# Side-chain replacements in a minibinder for a ComF family protein

The target was a ComF family protein from Mycobacteriales, or possibly one domain of it.

Target sequence: MYLQTDPLPLTHIKECFGDSYAIVRGSPEWTSEYNRCLEFVDGFPKSFKNFVQLLSEVLCLPADEPFDLAFALDRYKVPEEDVHPTDWANTEVGDLVYRSKYFTSSPALQAAAREALAGKLAEAIRRHPSYHAAPYIVSVPGSSGDGTSTGESIARQVAGLTAKRLIQTIGPARPARKANPGLDVRGMFHLPAMLDGPCIVLDDVWMSGTTIREVGRVARHGGASHVYGLAAARTMRN

Starting minibinder: MRRSPFEIEKRRRNSDGKEYFAVTLRTKNGQLLRFLFDASDVSYDEDENALIFKDKDGQEFEIPLPRR

A model of the two together, with the target as the first chain:
């Protein structure tokens, strides 16, 4: 059996199942149509079905330095041709992120949205062999610097749901990213502990990736053998 | 307006005339997963919502289909 896939999902398959397949050259006809041929001589690993289902549901992201892998549960908004981006509807995940961040006057609804996102993130982690095996959840500090951000709240819940160790990244109060998209965050973050295995750097939104990448670099320098990125929602336009 | 979440194509190889199946899964975000099977033995498991392919040695390969 042979597999051809877009480069981003292929990276996840190769990281998770690199010992289960050989790279082969297909027939000339297949080589012109397909960009990779992976042969699973002993059939699919047991986890492969659930993992393929996950890949069909999520958005694989570029794994630029420092990340070995990255994905988001979904886009924030549903892109629509011939519709202005301000008129695009939120995805289910995007609605949950919105409620998680802005329902401060409806605390029960805000807490329910955070809990639902944490449940979705925990389930995605369990279905991804590499993320499932990682012993650490590394939080991304909010701009207030007090540990109370949406992303930090969700990271704490995900660590509990997955029985992984929470590493609360230390960072200062700083200008909010929405108002300061070009803010340089290099050197702002520190881990409270050394790492000795793979970690998941987890935030609620992946926009430019500037902040989550800097936390990932700190985790790598702090001893992480692999650095995986995870966000609830990916946004391209804010 | 949205493409089907999966496609199954029965095709013939130009080099030897043998039939094969191409199964394409489209993720909800438009990323593609595509599988090729040199197989005449494909079945659909309605309970699992999955395609089951057998190779010439009787080894099974299960491909889950996305739901809408």

Every structure and binding effect described here was predicted by computation rather than measured.

## The pairing strand and its flanks

The binder bearing p.Leu36Phe + p.Glu62Pro was predicted to stick to the target less well than the starting design. Leu36, in the binder's third strand, had paired its backbone with target Tyr2 and rested against target Trp30; Glu62, in the sixth, had formed a salt bridge with target Lys49. The mutant could not be placed reliably. Proline removes the charge and disrupts strands, so it may have been responsible, as may the bulkier phenylalanine.

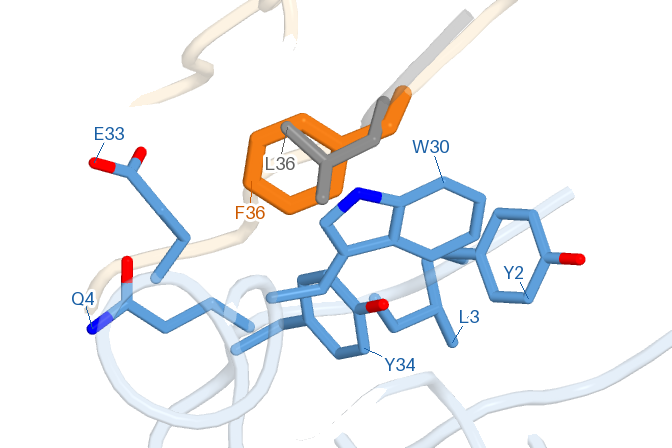
The p.Leu36Phe replacement near target Tyr2, Trp30 and Tyr34, with the old side chain gray, the new one orange and target residues blue. Dashes in these pictures mark polar contacts in a single prediction; the description keeps to bonds found in a majority of the models.

With p.Lys28Asp + p.Phe37Tyr, the modelled binder held the target less firmly. Its loop residue Lys28 had hydrogen-bonded to the backbone of target Ser56 and Glu57 and formed a salt bridge with target Asp74, while Phe37 had touched target Met1. No dependable pose emerged, but an acid facing acids was a plausible liability.

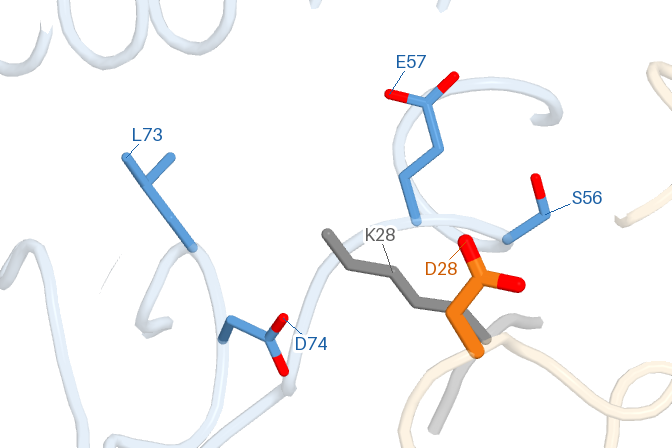
The p.Lys28Asp replacement with target Ser56, Glu57 and Asp74.

The predicted affinity of p.Lys28Glu + p.Leu32Asn + p.Phe61Gly also decreased, and its position was uncertain. Besides the charge reversal, glycine removed a ring that had lain against target Met1, Gly43 and Phe44. Binder Leu32 had bonded to target Thr5 and Asp6 through its backbone, which asparagine, a poorer strand former, might have unsettled.

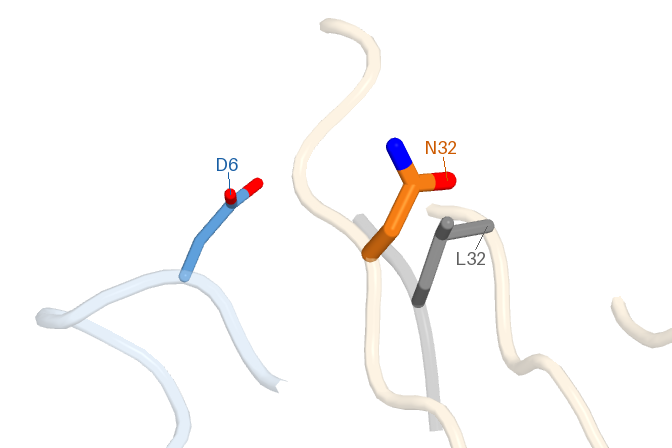
The p.Leu32Asn replacement beside target Asp6.

In p.Lys28Arg + p.Gln31Tyr + p.Arg34Lys, the predicted hold on the target was far stronger. Binder Gln31 had touched target Pro9 and bonded to the backbone of target Cys60; tyrosine kept both interactions and added packing against Asp6 and Cys60. Arg28 and Lys34 retained their backbone bonds but lost the salt bridges to target Asp74 and Glu33, respectively. As the pose shifted, binder residues 33, 35 and 36 gained contacts. Better packing probably outweighed the lost ion pairs, though no replacement was isolated. This mutant became the working design.

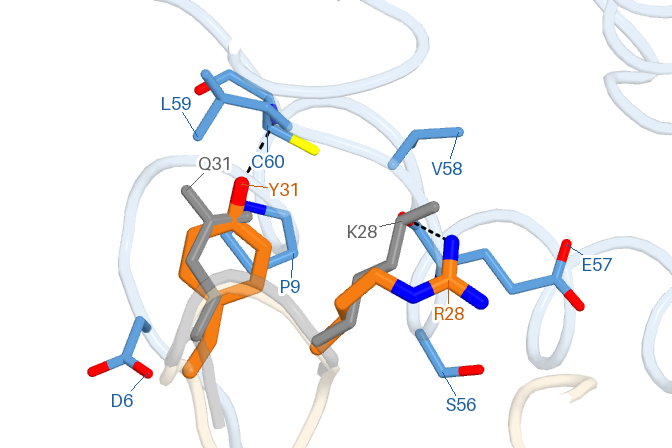
The p.Gln31Tyr and p.Lys28Arg replacements with target Asp6, Pro9 and Ser56 through Cys60.

## The outer loops and the Phe44 patch

The binder bearing p.Ser15Lys + p.Phe61Tyr was expected to stick less well than the working design. The loop serine's hydrogen bond to target Glu29 gave way to a glancing contact, despite lysine's complementary charge. Tyr61 lay against target Lys49 instead of Phe44, perhaps because its hydroxyl suited that nonpolar patch poorly.

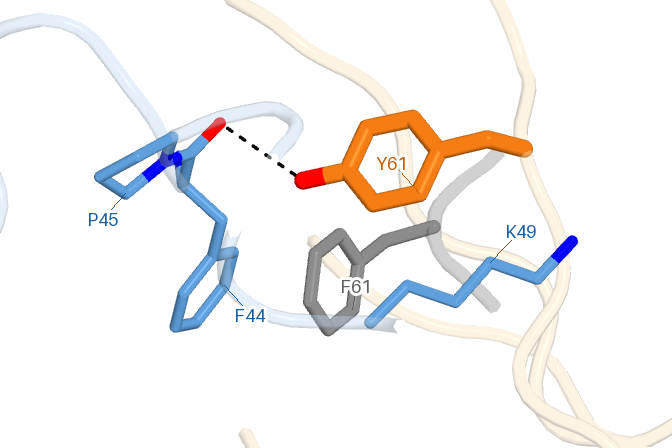
The p.Phe61Tyr replacement near target Phe44, Pro45 and Lys49, with the old binder laid onto the new pose.

With p.Asn14Arg + p.Leu36Phe + p.Arg67His, the modelled binder held the target far less firmly and had no trustworthy pose. Its Asn14 had only grazed target Glu29, but Leu36 had packed against target Tyr2 and Tyr34, and Arg67 had formed salt bridges with target Glu57 and Glu123. Mostly neutral histidine would replace those bridges poorly, and the ring at position 36 may again have been too large.

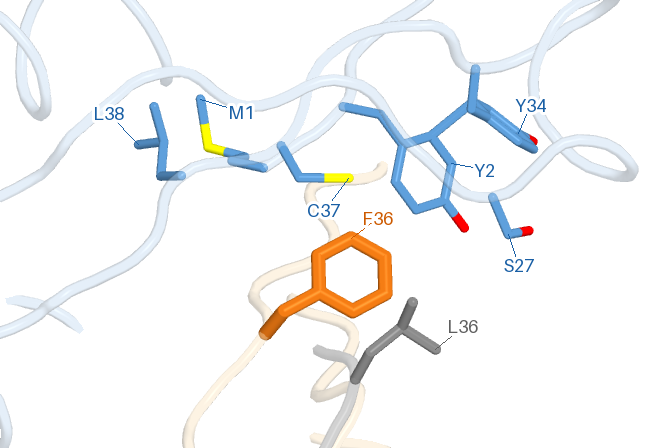
The p.Leu36Phe replacement with target Met1, Tyr2 and Tyr34.

The predicted affinity of p.Phe35Ile + p.Glu62Asp fell sharply. Phe35, in the binder's third strand, had touched target Leu3 and Phe44, whereas isoleucine reached only Phe44. Binder Tyr31 also lost its packing on target Cys60. Since Asp62 preserved the bridge to target Lys49, the shorter, branched isoleucine was the likelier cause.

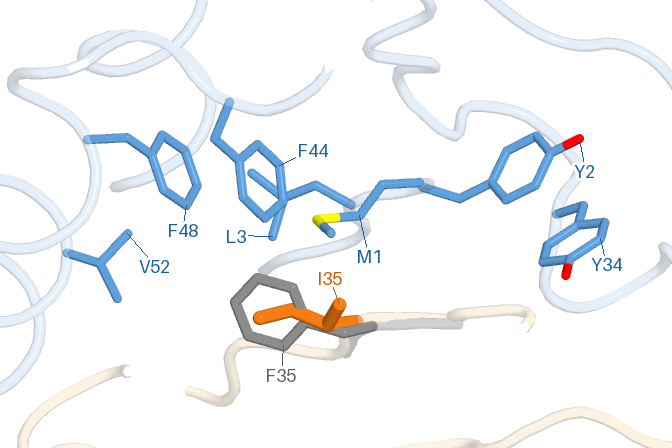
The p.Phe35Ile replacement with target Leu3, Phe44 and Phe48.

In p.Tyr20Phe + p.Phe35Lys + p.Phe61Asp, the computed hold was much weaker, with no credible pose. Binder Tyr20 had lacked a steady contact, but both phenylalanines had rested on target Phe44. Burying charges against this hydrophobic surface would presumably have been costly.

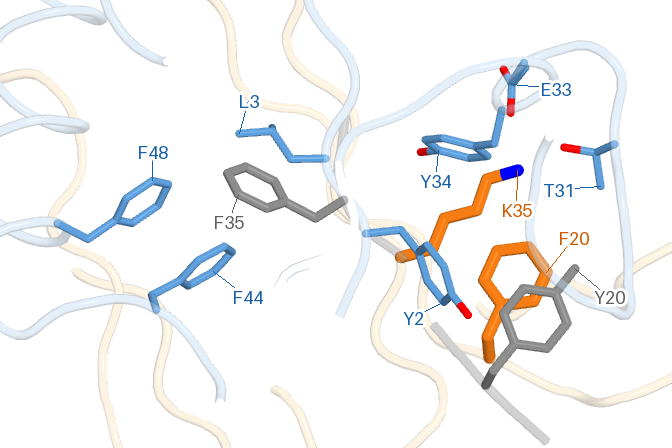
The p.Phe35Lys and p.Tyr20Phe replacements near target Leu3, Tyr34 and Phe44, with the mutant laid onto the earlier design's pose.

## The Glu57 region and the central strand

The binder bearing p.Arg28Glu + p.Asn29Asp + p.Glu62Asp was predicted to stick far less well, and its placement was unresolved. Its Arg28 had lain along target Glu57, and Asn29 had hydrogen-bonded to target Arg75 and the Val58 backbone. Aspartate cannot donate a side-chain hydrogen bond, and the acidified loop may have been repelled by target Glu57 and Asp74. Binder position 62, the partner of target Lys49, kept its charge.

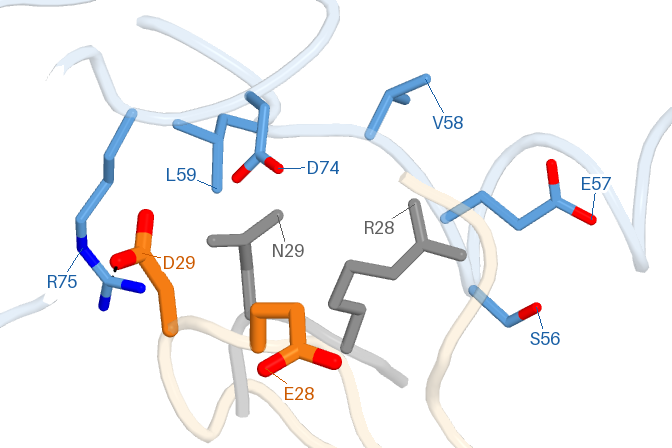
The p.Asn29Asp and p.Arg28Glu replacements with target Glu57, Val58, Asp74 and Arg75.

With p.Arg11Phe + p.Lys34Arg + p.Phe35Glu, the modelled binder held the target much less firmly and could not be positioned with confidence. Phenylalanine removed the charge that had linked the binder's first strand to target Glu33, and glutamate put a charge where Phe35 had met target Leu3 and Phe44. These seemed likelier causes than Arg34, which restored the original residue opposite target Gln4.

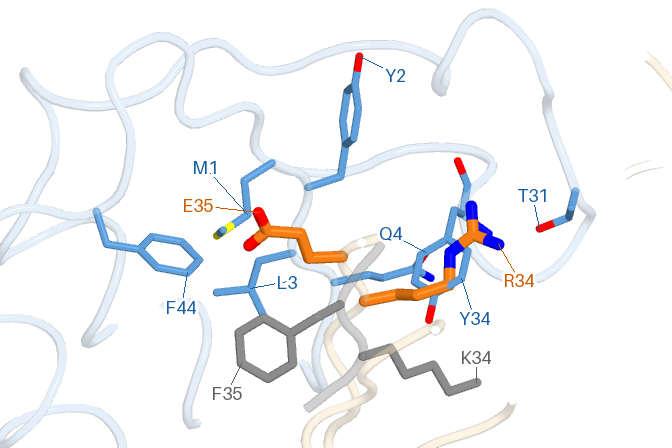
The p.Lys34Arg and p.Phe35Glu replacements near target Leu3, Gln4 and Phe44, with the mutant laid onto the earlier design's pose.

## The hydrophobic face and the Val52 helix

The predicted affinity of p.Phe35Met + p.Phe37Leu + p.Pro66Asp was roughly maintained, although the pose differed. Binder position 35 moved from target Leu3 and Phe44 to Phe40 and Phe48, and position 37 from Met1 to Phe40 and Phe44. Asp66 lost proline's contact with target Ser56. The new nonpolar contacts apparently compensated, but the mutant was not carried forward.

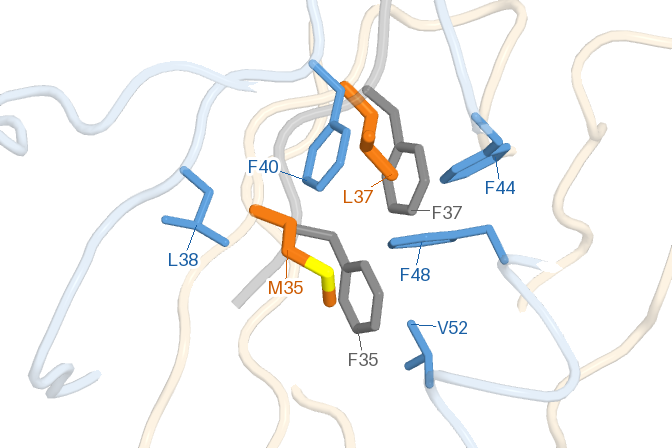
The p.Phe35Met and p.Phe37Leu replacements with target Phe40, Phe44 and Phe48, with the old binder laid onto the new pose.

In p.Phe35Met + p.Ile63Leu, the predicted hold was far stronger. Met35 packed on target Met1 instead of Leu3 and Phe44. In the binder's sixth strand, Ile63 had only brushed target Val52, whereas leucine lay against Lys49, Val52 and Gln53. The pose shifted, bringing binder Arg2, Pro5 and Phe6 onto the same helix while Arg28 lost its backbone bond to target Ser56 and Asn29 its bond to target Arg75. Flexible methionine and the differently branched leucine may together have allowed closer seating. This became the working design.

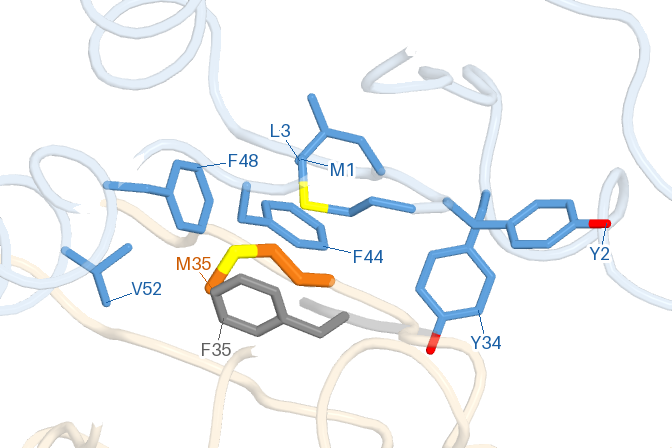
The p.Phe35Met replacement with target Met1, Leu3 and Phe44.

## The Glu29 loop and the Pro9 surface

The binder bearing p.Asn14Lys + p.Leu32Val + p.Phe37Met was expected to stick far less well than this working design. Lys14 lost asparagine's side-chain hydrogen bond to target Glu29, and Val32 still paired with target Asp6 but no longer bonded to Thr5. Met37 kept target Met1 but lost Phe44 and Phe48, suggesting that the ring had suited this aromatic patch.

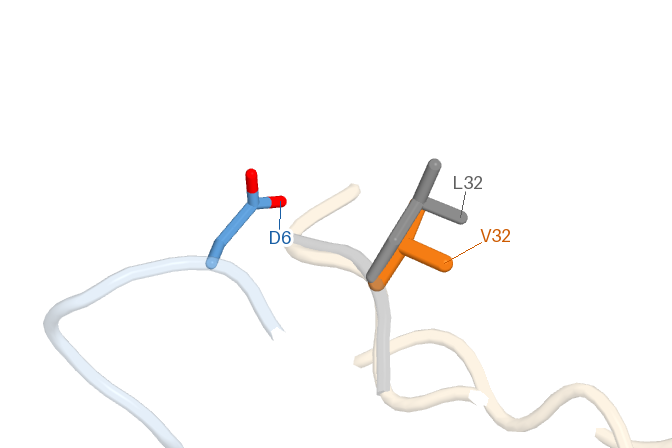
The p.Leu32Val replacement beside target Asp6.

With p.Arg13Ser + p.Asp41Glu, the modelled binder held the target far less firmly. Its Arg13 had stretched across target Glu29 and Trp30; serine offered only a hydrogen bond to Glu29. Binder Arg2, Pro5 and Phe6 also lost contacts with the target helix. Because binder Asp41 had scarcely met target Phe44 and Glu41 made no steady contact, losing the long arginine probably mattered more.

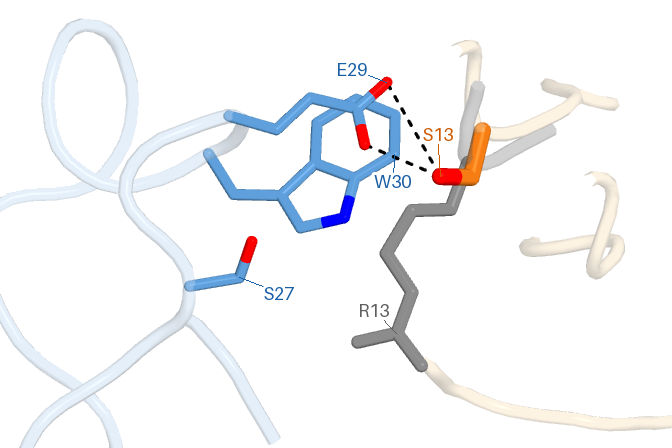
The p.Arg13Ser replacement with target Ser27, Glu29 and Trp30.

The predicted affinity of p.Asn14Phe + p.Tyr31Met dropped steeply. Phe14 gave up asparagine's hydrogen bonds to target Glu29. Met31 retained target Asp6 and Pro9 but lost the tyrosine's contacts with Leu8 and Cys60, and binder Lys56 lost its backbone bond to target Asp42. Either replacement could have accounted for the decline.

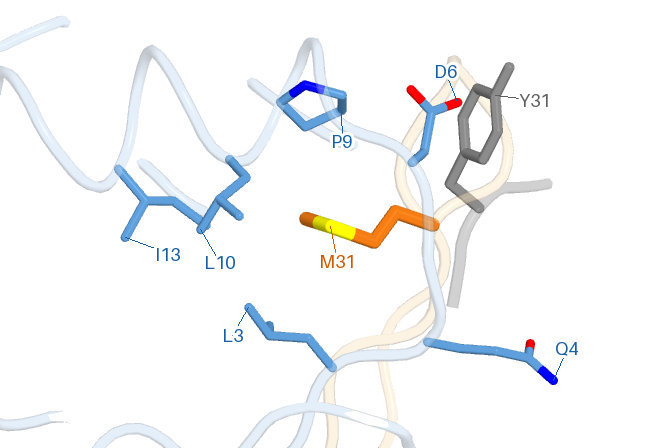
The p.Tyr31Met replacement near target Asp6 and Pro9, with the old binder laid onto the new pose.

## Preferences of the target surface

The best design carried p.Lys28Arg + p.Gln31Tyr + p.Arg34Lys + p.Phe35Met + p.Ile63Leu. It was predicted to bind far better than the starting design, with a confidently modelled interface.

Final minibinder: MRRSPFEIEKRRRNSDGKEYFAVTLRTRNGYLLKMLFDASDVSYDEDENALIFKDKDGQEFELPLPRR

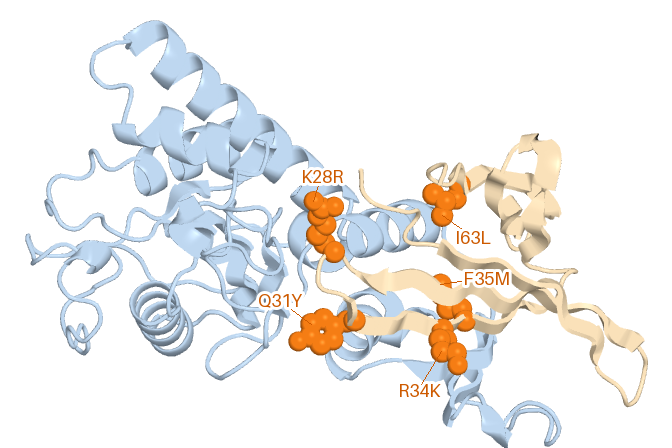
The final complex, with the target pale blue, the binder pale orange and side chains differing from the start as orange spheres.

Because replacements always came in groups, individual preferences remained inferences. The predictions favored a strand whose residues 32, 34 and 36 paired with target Asp6, Gln4 and Tyr2, with leucine at 32 and 36 and tyrosine at 31 to cover target Pro9 and Cys60. The target's hydrophobic face suited nonpolar partners: methionine at binder position 35, phenylalanines at 37 and 61 against target Phe44, and leucine at 63 against target Val52. Around this core, the predictions favored arginine at binder position 28 beside target Glu57 and Asp74, and Arg11, Arg13 and Asn14 facing target Glu29, Trp30 and Glu33.

They argued against acids at binder positions 28 and 29, charges at 35 and 61, phenylalanine at 36, and replacements that gave up the packing of Arg13 or the hydrogen bonds of Asn14.